# Designing an antibody Fv against ribosomal protein uS9

A glutamate, set in a loop between an arginine and an asparagine, stood out at this site on bacterial uS9, a protein of the small ribosomal subunit. Both chains of the starting antibody Fv reached it.

Target sequence: MAAVVEEALGTGRRKTSVARVRVRAGSGKITINSRELDEFFRVPQDRNAVLAPLDHCEVRENVDVIIRVHGGGTTGQAGACMQGIARALMKHDSDLEPKLRERNFLSRDSRMKERKKPGLHGARRGTQFSKR

Starting design: VH: DVQLQESGPSLVKPSQTLSLTCSVTGDSISNGYWSWIRKFPGNRLEYMGYVSYDGGTLYNPSLKSRISITRDTSKNQYYLDLNSVTTEDTATYYCANGALEYWGQGTLVTVSA VL: DIVLTQSPATLSVTPGNSVSLSCRASQSVGHRLHWYQQKSHESPRLLIKYAHLLASGIPSRFRGRGRGTRFRLSINSVETEDFGMYFCQQSIQKPYTFGGGTKLEIK

Predicted complex (target, then binder):
């Protein structure tokens, strides 16, 4: 079975928002554009969206999450963060995949965006999707 | 680098409250999770609980109504209070971050009449 | 609570030889099993995260493996600084629990 990896990358998208997420084994730290979660997302619903994949997988205190997010409004950014976290978590520990799929954290919105908007990434920023 | 340092009395009488401070440098306790652990004579380690970045706590059920973990983000310190101690609470007490990667030096607390 | 049972309780080894320490969990912990070293008068030192990931600054002679309920810590070519106590710890279920330890001592 696949082992846990120290650090994994995931990209999430929601509307015009794009979140580049880095997940690593850690102590429950969350940083978004160099700010703390409560500082960046002031609306509770947006904070809860970001936390949802971590809480559902019961790993919130066991990983650190570092996010660069841009574009759109705060609700779209929270959704992008949620998806990016879910994708990074699945790469970090593939044993989390069933839990992530129970709530569709990995699901259709990601594939729909990929399928419907290949050119929205500019110079094939889909190729820029992947972190170097 | 993250450093943690325990402080507090080394001797506490039975029925009193054991109170310890963890001072954190090199990191902010307003992010992440922050833990207390103790080691009894005979090398048995017990996870006591944590306080999180938003002030939430989790306590070992074996300690439930006796334990309180609090924090002061302005001092970058968090605290352990253990009420109604007995000689069975004699242990070395450690503070540590949530991943249990950075530990304080530990402080021996003896509970004795 | 998840009980972690470490064996042997004491392991005597001549420096230069290799050893393997065991940790068995009373129920599956997946990969969320971590290893610590504690020398006399020191705090615990994290060696291995998530059964196999080497912690920062830990020499490559340490290796962890296992999944589920059975885990091992190996030390290739034991050095004199390796003697001390070794503990396993699970982080899948609260409260987190530790094994009873294995003492690694010079033969």
């Amino acid at each position: 079975m696949a082992a846990v990896v120290e650090e994994a990358l995931g990209t999430g998208r929601r509307k015009t928002s794009v979140a580049r997420v880095r997940v690593r084994a850690g102590s429950g730290k969350i940083t978004i554009n160099s700010r703390e979660l409560d500082e960046f997302f002031r609306v509770p619903q947006d904070r809860n969206a970001v936390l949802a994949p971590l809480d559902h997988c019961e790993v919130r205190e066991n990983v650190d999450v570092i996010i660069r997010v841009h574009g759109g409004g705060t609700t779209g950014q929270a959704g992008a963060c949620m998806q990016g976290i879910a994708r990074a978590l699945m790469k970090h520990d593939s044993d989390l995949e069933p839990k992530l799929r129970e709530r569709n954290f990995l699901s259709r919105d990601s594939r729909m965006k990929e399928r419907k908007k290949p050119g929205l990434h500019g110079a094939r920023r889909g190729t820029q999707f992947s972190k170097r | 680098d993250v450093q943690l340092q325990e402080s507090g009395p080394s001797l506490v009488k039975p029925s009193q409250t054991l109170s310890l401070t963890c001072s954190v440098t090199g990191d902010s306790i307003s992010n992440g999770y922050w833990s207390w652990i103790r080691k009894f004579p005979g090398n048995r380690l017990e996870y006591m609980g944590y306080v999180s970045y938003d002030g939430g706590t989790l306590y070992n059920p074996s300690l439930k109504s006796r334990i309180s973990i609090t924090r002061d983000t302005s001092k970058n310190q968090y605290y352990l209070d253990l009420n109604s101690v007995t000689t069975e609470d004699t242990a070395t007490y450690y503070c540590a971050n949530g991943a249990l990667e950075y530990w304080g030096q530990g402080t021996l607390v003896t509970v004795s009449a | 609570d998840i009980v972690l049972t470490q064996s042997p309780a004491t392991l005597s080894v001549t420096p230069g030889n290799s050893v393997s320490l065991s940790c068995r969990a009373s129920q599956s912990v997946g990969h969320r099993l971590h290893w610590y070293q504690q020398k006399s008068h020191e705090s615990p030192r994290l060696l291995i995260k998530y059964a196999h990931l080497l912690a920062s600054g830990i020499p490559s002679r340490f290796r962890g493996r296992g999944r589920g309920t059975r885990f091992r810590l190996s030390i290739n070519s034991v050095e004199t600084e390796d003697f001390g106590m070794y503990f396993c710890q699970q982080s899948i279920q609260k409260p987190y629990t530790f094994g009873g330890g294995t003492k690694l001592e010079i033969k």

All structures and binding outcomes here were computed, and none was confirmed by measurement. Numbering runs sequentially along each chain and follows no antibody scheme. Each step was built on, and compared with, the best design so far, called the parent.

That glutamate, target Glu61, met heavy-chain Tyr33 and light-chain Lys94 and Tyr96. The heavy chain also covered the target's Gly26–Lys29 loop, while light-chain CDR-L1 and CDR-L2 lay against target Val4.

## 1. Heavy-chain G98R

The model suggested that heavy-chain G98R left affinity far lower than before. Gly98, in CDR-H3, had only grazed target Ser27, and with arginine there the Fv had no reliable placement on the target. Arginine could in principle suit the nearby target Glu61, but this parent may have been unable to accommodate so large a side chain. The change was dropped.

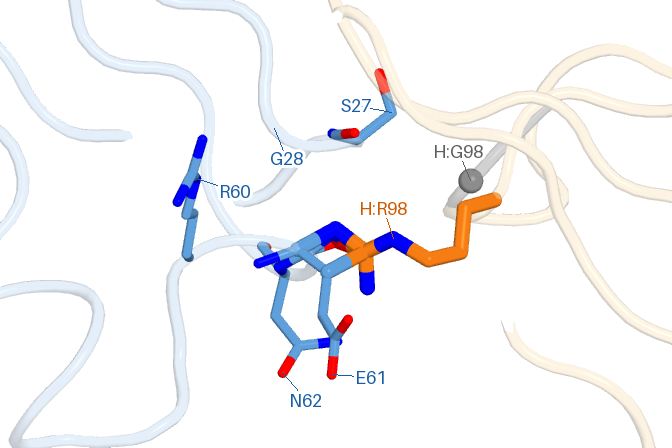
Heavy-chain G98R near target Ser27, Arg60 and Glu61, with the old side chain gray, the new one orange and target residues blue. Each close-up shows one of several predicted models, with close polar atoms joined by dashes; a bond that most other predictions lack is treated as absent in the text.

## 2. Heavy-chain D27Y

Judged against the parent, the heavy-chain D27Y variant's predicted hold was much looser. Asp27, in CDR-H1, had formed a salt bridge with target Lys29, and the variant yielded no trustworthy complex. Tyrosine is bulky and uncharged, so the loss of that charge pair was a likely cause. Asp27 stayed.

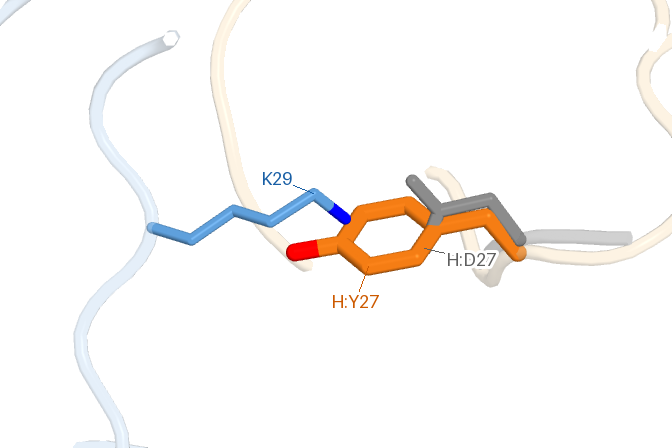
Heavy-chain D27Y beside target Lys29, with the variant overlaid on the parent's pose.

## 3. Heavy-chain A99V

For heavy-chain A99V, the computed call was worse. Valine rested against target Gly26 and Ser27, just as alanine had at this CDR-H3 position, but heavy-chain Ser30 lost its hydrogen bond to target Glu36. The branched side chain found no new partner and may have nudged the heavy chain enough to disturb CDR-H1. Alanine was retained.

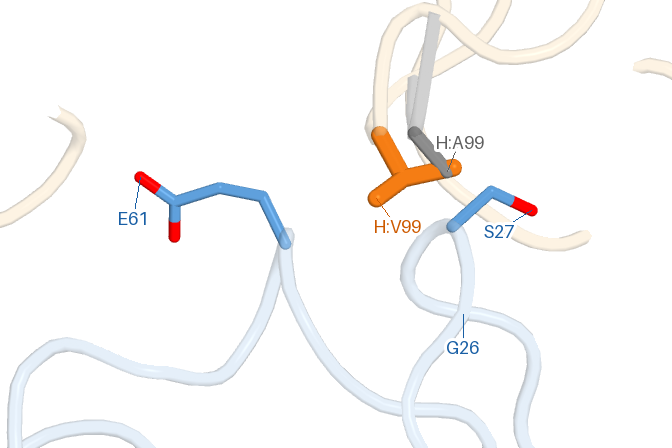
Heavy-chain A99V with target Gly26, Ser27 and Glu61.

## 4. Light-chain H31L, H52R and L53F

Bearing light-chain H31L, H52R and L53F, the binder was predicted to bind far less strongly. All three original residues had touched target Val4. His31 did so from CDR-L1, while in CDR-L2 His52 also contacted target Ala3 and hydrogen-bonded to the Val4 backbone, and Leu53 also reached target Glu6.

No dependable binding arrangement emerged for the variant. Reshaping so much of the surface around one small hydrophobic residue may have spoiled the fit, although no single change could be blamed. None was kept.

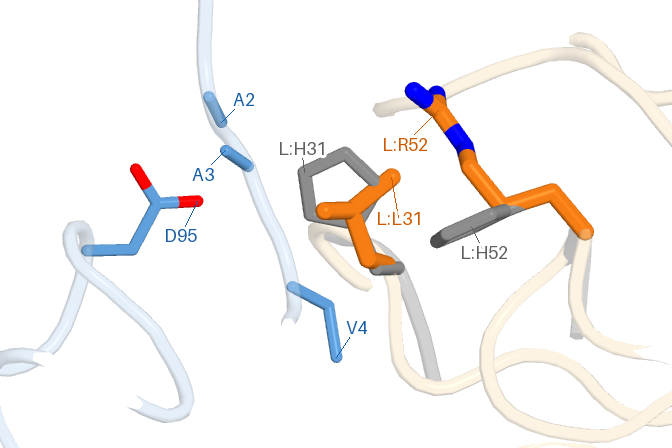
Light-chain H31L and H52R with target Ala2, Ala3, Val4 and Asp95.

## 5. Light-chain Y50N

The light-chain Y50N form was predicted to grip the target more tightly. Tyr50, in CDR-L2, had lain against target Val4 and Ala25 and hydrogen-bonded to the backbone of target Asn62. The smaller asparagine kept only the Val4 contact. The contacts therefore did not explain the gain, though they suggested that the bond to Asn62 was dispensable. This variant became the parent.

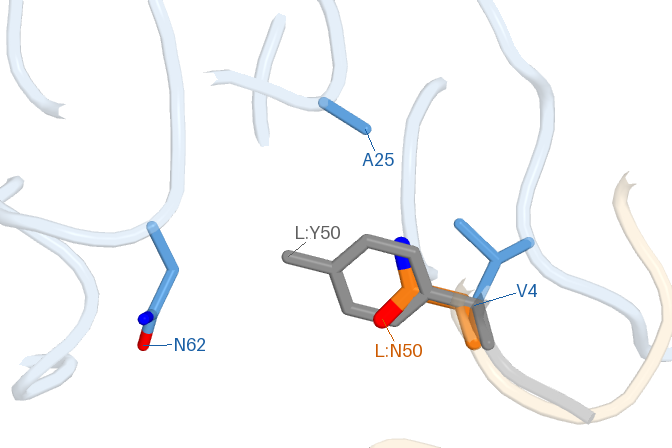
Light-chain Y50N with target Val4, Ala25 and Asn62.

## 6. Heavy-chain G98R with light-chain Asn50 in place

The model suggested that heavy-chain G98R, made on the new parent, left affinity much lower. Gly98 had lightly brushed target Ser27 and Glu61, and the arginine variant again could not be placed with any certainty. The smaller residue at light-chain position 50 was apparently not enough to accommodate it. The parent remained the Y50N design.

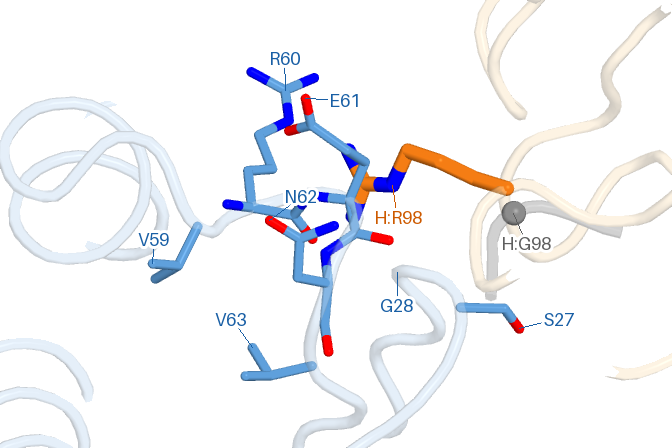
Heavy-chain G98R near target Ser27 and Val59–Val63, with the variant overlaid on the parent's pose.

## 7. Heavy-chain G98R with light-chain N50Y and P95V

Judged against the parent, the variant combining heavy-chain G98R with light-chain N50Y and P95V had a firmer predicted hold. Arg98 now settled against target Ser27 and Glu61, which glycine had only skimmed. The restored light-chain Tyr50 touched target Val4 and regained Ala25. Light-chain position 95, in CDR-L3, made no lasting target contact as either proline or valine.

The surrounding hydrogen bonds were rearranged. Heavy-chain Tyr50 gained one to target Glu61, while light-chain Tyr96 lost its own. Heavy-chain Asn97 gained one to target Ser27, and heavy-chain Ala99 exchanged its packing against Ser27 for a backbone hydrogen bond.

This variant differed from that of step 1 only by P95V, so that change was what made Arg98 acceptable in the predictions. Replacing the rigid proline may have let CDR-L3 and the neighboring heavy-chain loops adjust around the arginine. P95V was never tested without Arg98, so its value alone remained unknown. All three changes were carried forward.

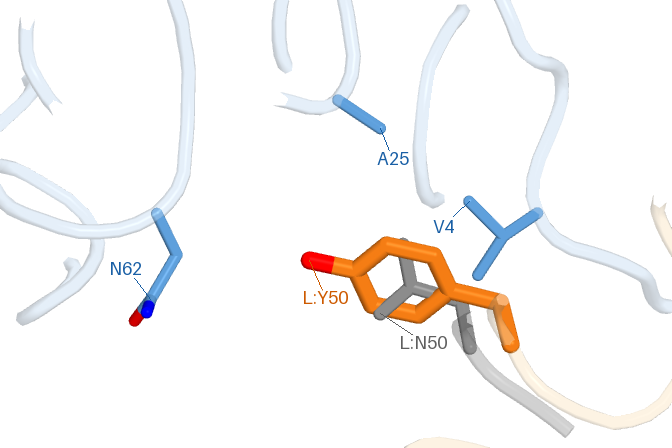
Light-chain N50Y with target Val4, Ala25 and Asn62.

## 8. Heavy-chain R98K

For heavy-chain R98K, the computed call was far worse. Arg98 had lain against target Ser27 and Glu61, whereas lysine gave no credible model of the complex. Both residues are positive, so charge alone was insufficient. In this parent, arginine's broad, flat guanidinium group probably fitted between the two target loops in a way that lysine's compact tip could not. Arg98 stayed.

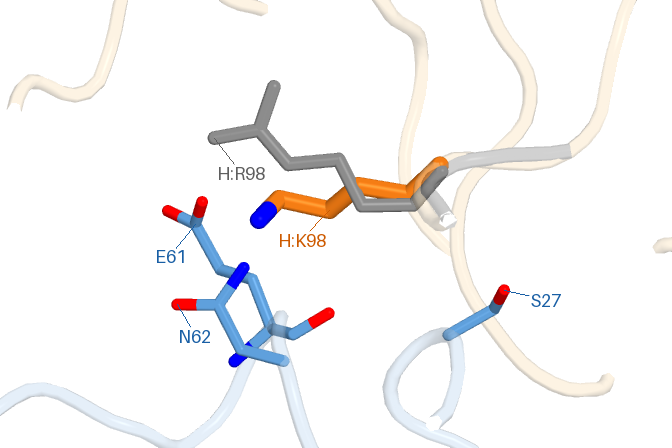
Heavy-chain R98K near target Ser27, Glu61 and Asn62, with the variant overlaid on the parent's pose.

## 9. Heavy-chain S30N and N31F with light-chain K49Y

Bearing heavy-chain S30N and N31F together with light-chain K49Y, the binder was expected to bind much less strongly. In CDR-H1, Ser30 had hydrogen-bonded to target Glu36, and Asn31 had contacted target Lys29 and Glu36 and bonded to the backbone of target Ile30. Lys49, in the light-chain framework, had formed a salt bridge with target Glu6.

The Fv shifted on the target. Asn30 had no stable partner, Phe31 lay against target Arg87, and Tyr49 met target Pro98 and Lys99. Light-chain His52 also lost touch with target Ala3. Giving up polar anchors on both chains probably released the original orientation, but the share of each change was unclear. The set was discarded.

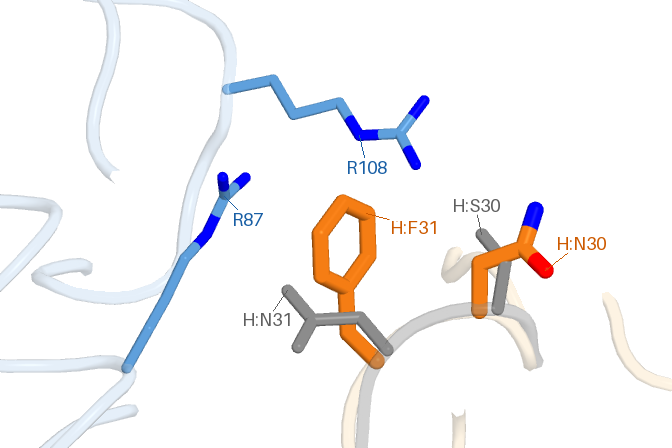
Heavy-chain N31F and S30N near target Arg87 and Arg108, with the parent overlaid on the variant's pose.

## 10. Heavy-chain S28D

The heavy-chain S28D form was predicted to grip the target far less tightly. Ser28, in CDR-H1, had made only glancing contact with target Glu36, yet the aspartate variant had no well-defined binding position. A negative charge beside that glutamate would be expected to repel it, and might also have upset the adjacent heavy-chain Asp27. Serine was kept.

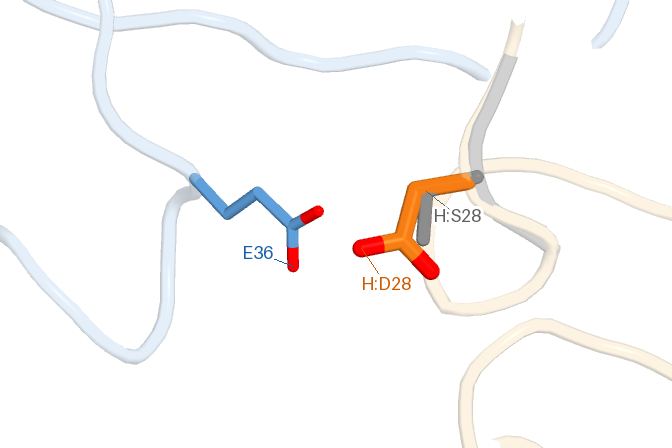
Heavy-chain S28D beside target Glu36, with the variant overlaid on the parent's pose.

## 11. Heavy-chain A99P

The model suggested that heavy-chain A99P left affinity far below the parent's. Ala99 had rested on target Gly26 and hydrogen-bonded through its backbone to target Ser27. With proline, no convincing complex was found. Proline has no backbone NH and restricts loop shape, and either could have broken this close approach. Together with the valine result, this pointed to a position with little room beyond a methyl group. Ala99 stayed.

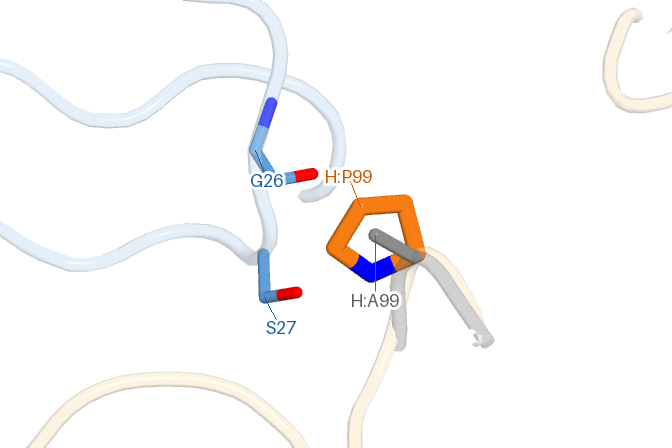
Heavy-chain A99P beside target Gly26 and Ser27, with the variant overlaid on the parent's pose.

## 12. Heavy-chain Y50H

Judged against the parent, the heavy-chain Y50H variant's predicted hold was neither clearly firmer nor looser. Tyr50, in CDR-H2, had pressed against target Glu61 and hydrogen-bonded to it, while the shorter histidine hardly reached it. That bond seemed to contribute little, perhaps because other residues also held Glu61 in the parent. With no clear gain, the parent was unchanged.

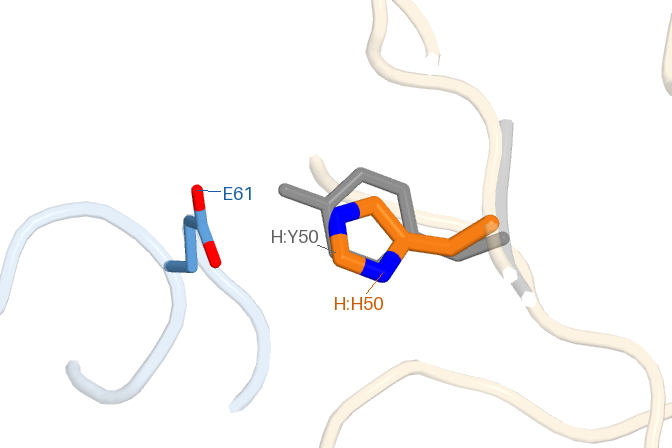
Heavy-chain Y50H beside target Glu61.

## 13. Heavy-chain G32E and Y33H with light-chain K94Y

For heavy-chain G32E and Y33H combined with light-chain K94Y, the computed call was far worse. In CDR-H1, Gly32 had skirted target Ser27, Gly28 and Lys29, and Tyr33 had contacted target Gly28 and Glu61 while sharing a backbone-to-backbone hydrogen bond with Ser27. Lys94, in CDR-L3, had formed a salt bridge with Glu61.

The variant could not be positioned reliably. Crowding where glycine had been, a smaller ring and a lost charge pair were all plausible causes that this step could not separate. None of the changes was kept.

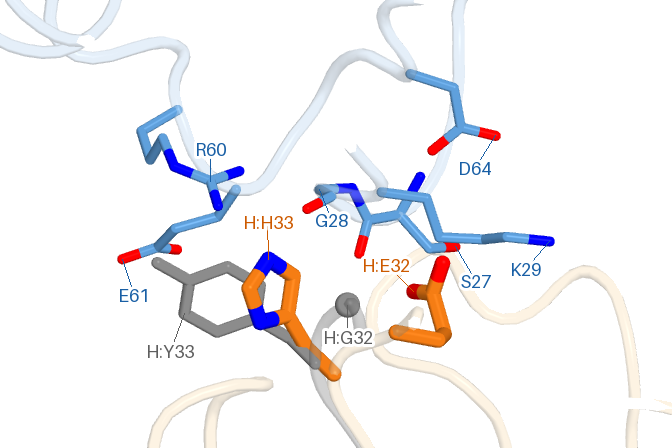
Heavy-chain Y33H and G32E near target Ser27–Lys29, Arg60 and Glu61, with the variant overlaid on the parent's pose.

## 14. Heavy-chain Y33Q

Bearing heavy-chain Y33Q alone, the binder was predicted to bind far less strongly. Tyr33 had spanned target Gly28 and Glu61, and the glutamine variant gave no secure placement. Glutamine could in principle make the same backbone bond to target Ser27, so the loss probably came from the side chain. A large aromatic ring may have been needed to bridge the two loops, a reading also consistent with step 13. Tyr33 stayed.

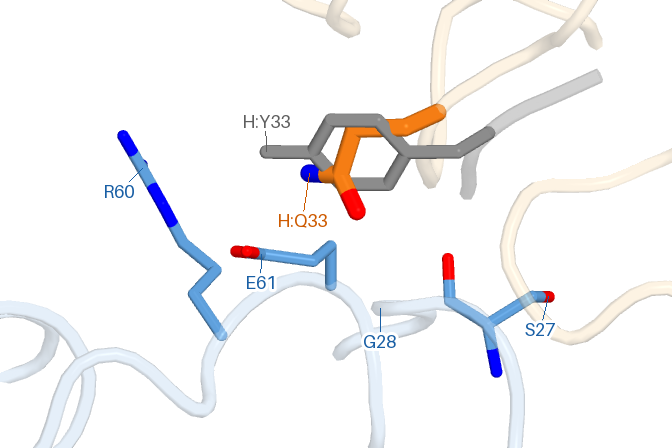
Heavy-chain Y33Q with target Ser27, Gly28, Arg60 and Glu61.

## The resulting design

The best design overall came from step 7. It differed from the start only by heavy-chain G98R and light-chain P95V, since light-chain position 50 had returned to tyrosine. Its predicted binding was far better than the start's, although the modelled interface was only moderately certain.

Final design: VH: DVQLQESGPSLVKPSQTLSLTCSVTGDSISNGYWSWIRKFPGNRLEYMGYVSYDGGTLYNPSLKSRISITRDTSKNQYYLDLNSVTTEDTATYYCANRALEYWGQGTLVTVSA VL: DIVLTQSPATLSVTPGNSVSLSCRASQSVGHRLHWYQQKSHESPRLLIKYAHLLASGIPSRFRGRGRGTRFRLSINSVETEDFGMYFCQQSIQKVYTFGGGTKLEIK

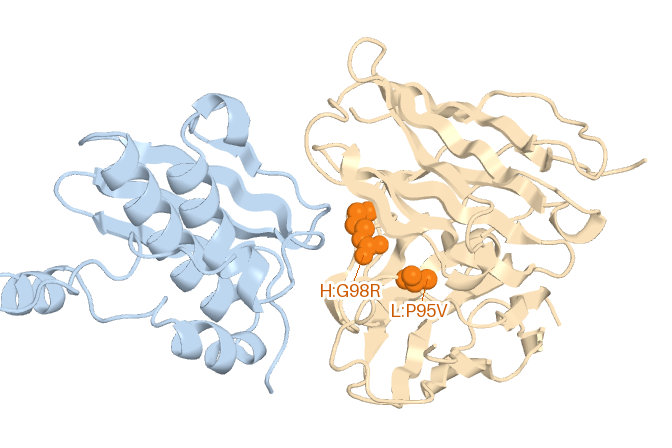
The whole final complex, with the target pale blue, the binder pale orange and side chains that differ from the start as orange spheres.

## What the target wanted

The predictions favored a binder that engaged target Ser27 and Glu61 together. That meant tyrosine at heavy-chain 33, a small alanine at heavy-chain 99, and arginine at heavy-chain 98, which was accepted only alongside light-chain Val95. Heavy-chain Asn97 and light-chain Lys94 added polar contacts to these loops, while heavy-chain 50 tolerated either tyrosine or histidine.

Around this center, they favored an acidic heavy-chain Asp27 opposite target Lys29 and a neutral heavy-chain Ser28 near target Glu36. Other residues were tested only in groups, so the case for them was weaker. These included the polar heavy-chain Ser30 and Asn31, the positive light-chain Lys49 opposite target Glu6, and light-chain His31, His52 and Leu53 around target Val4. Light-chain 50 accepted tyrosine or asparagine, depending on the rest of the design.

The predictions disfavored valine or proline against the Gly26–Ser27 backbone, an acid beside Glu36, lysine in place of heavy-chain Arg98, a smaller residue in place of heavy-chain Tyr33, and aromatic rings in place of salt-bridging side chains.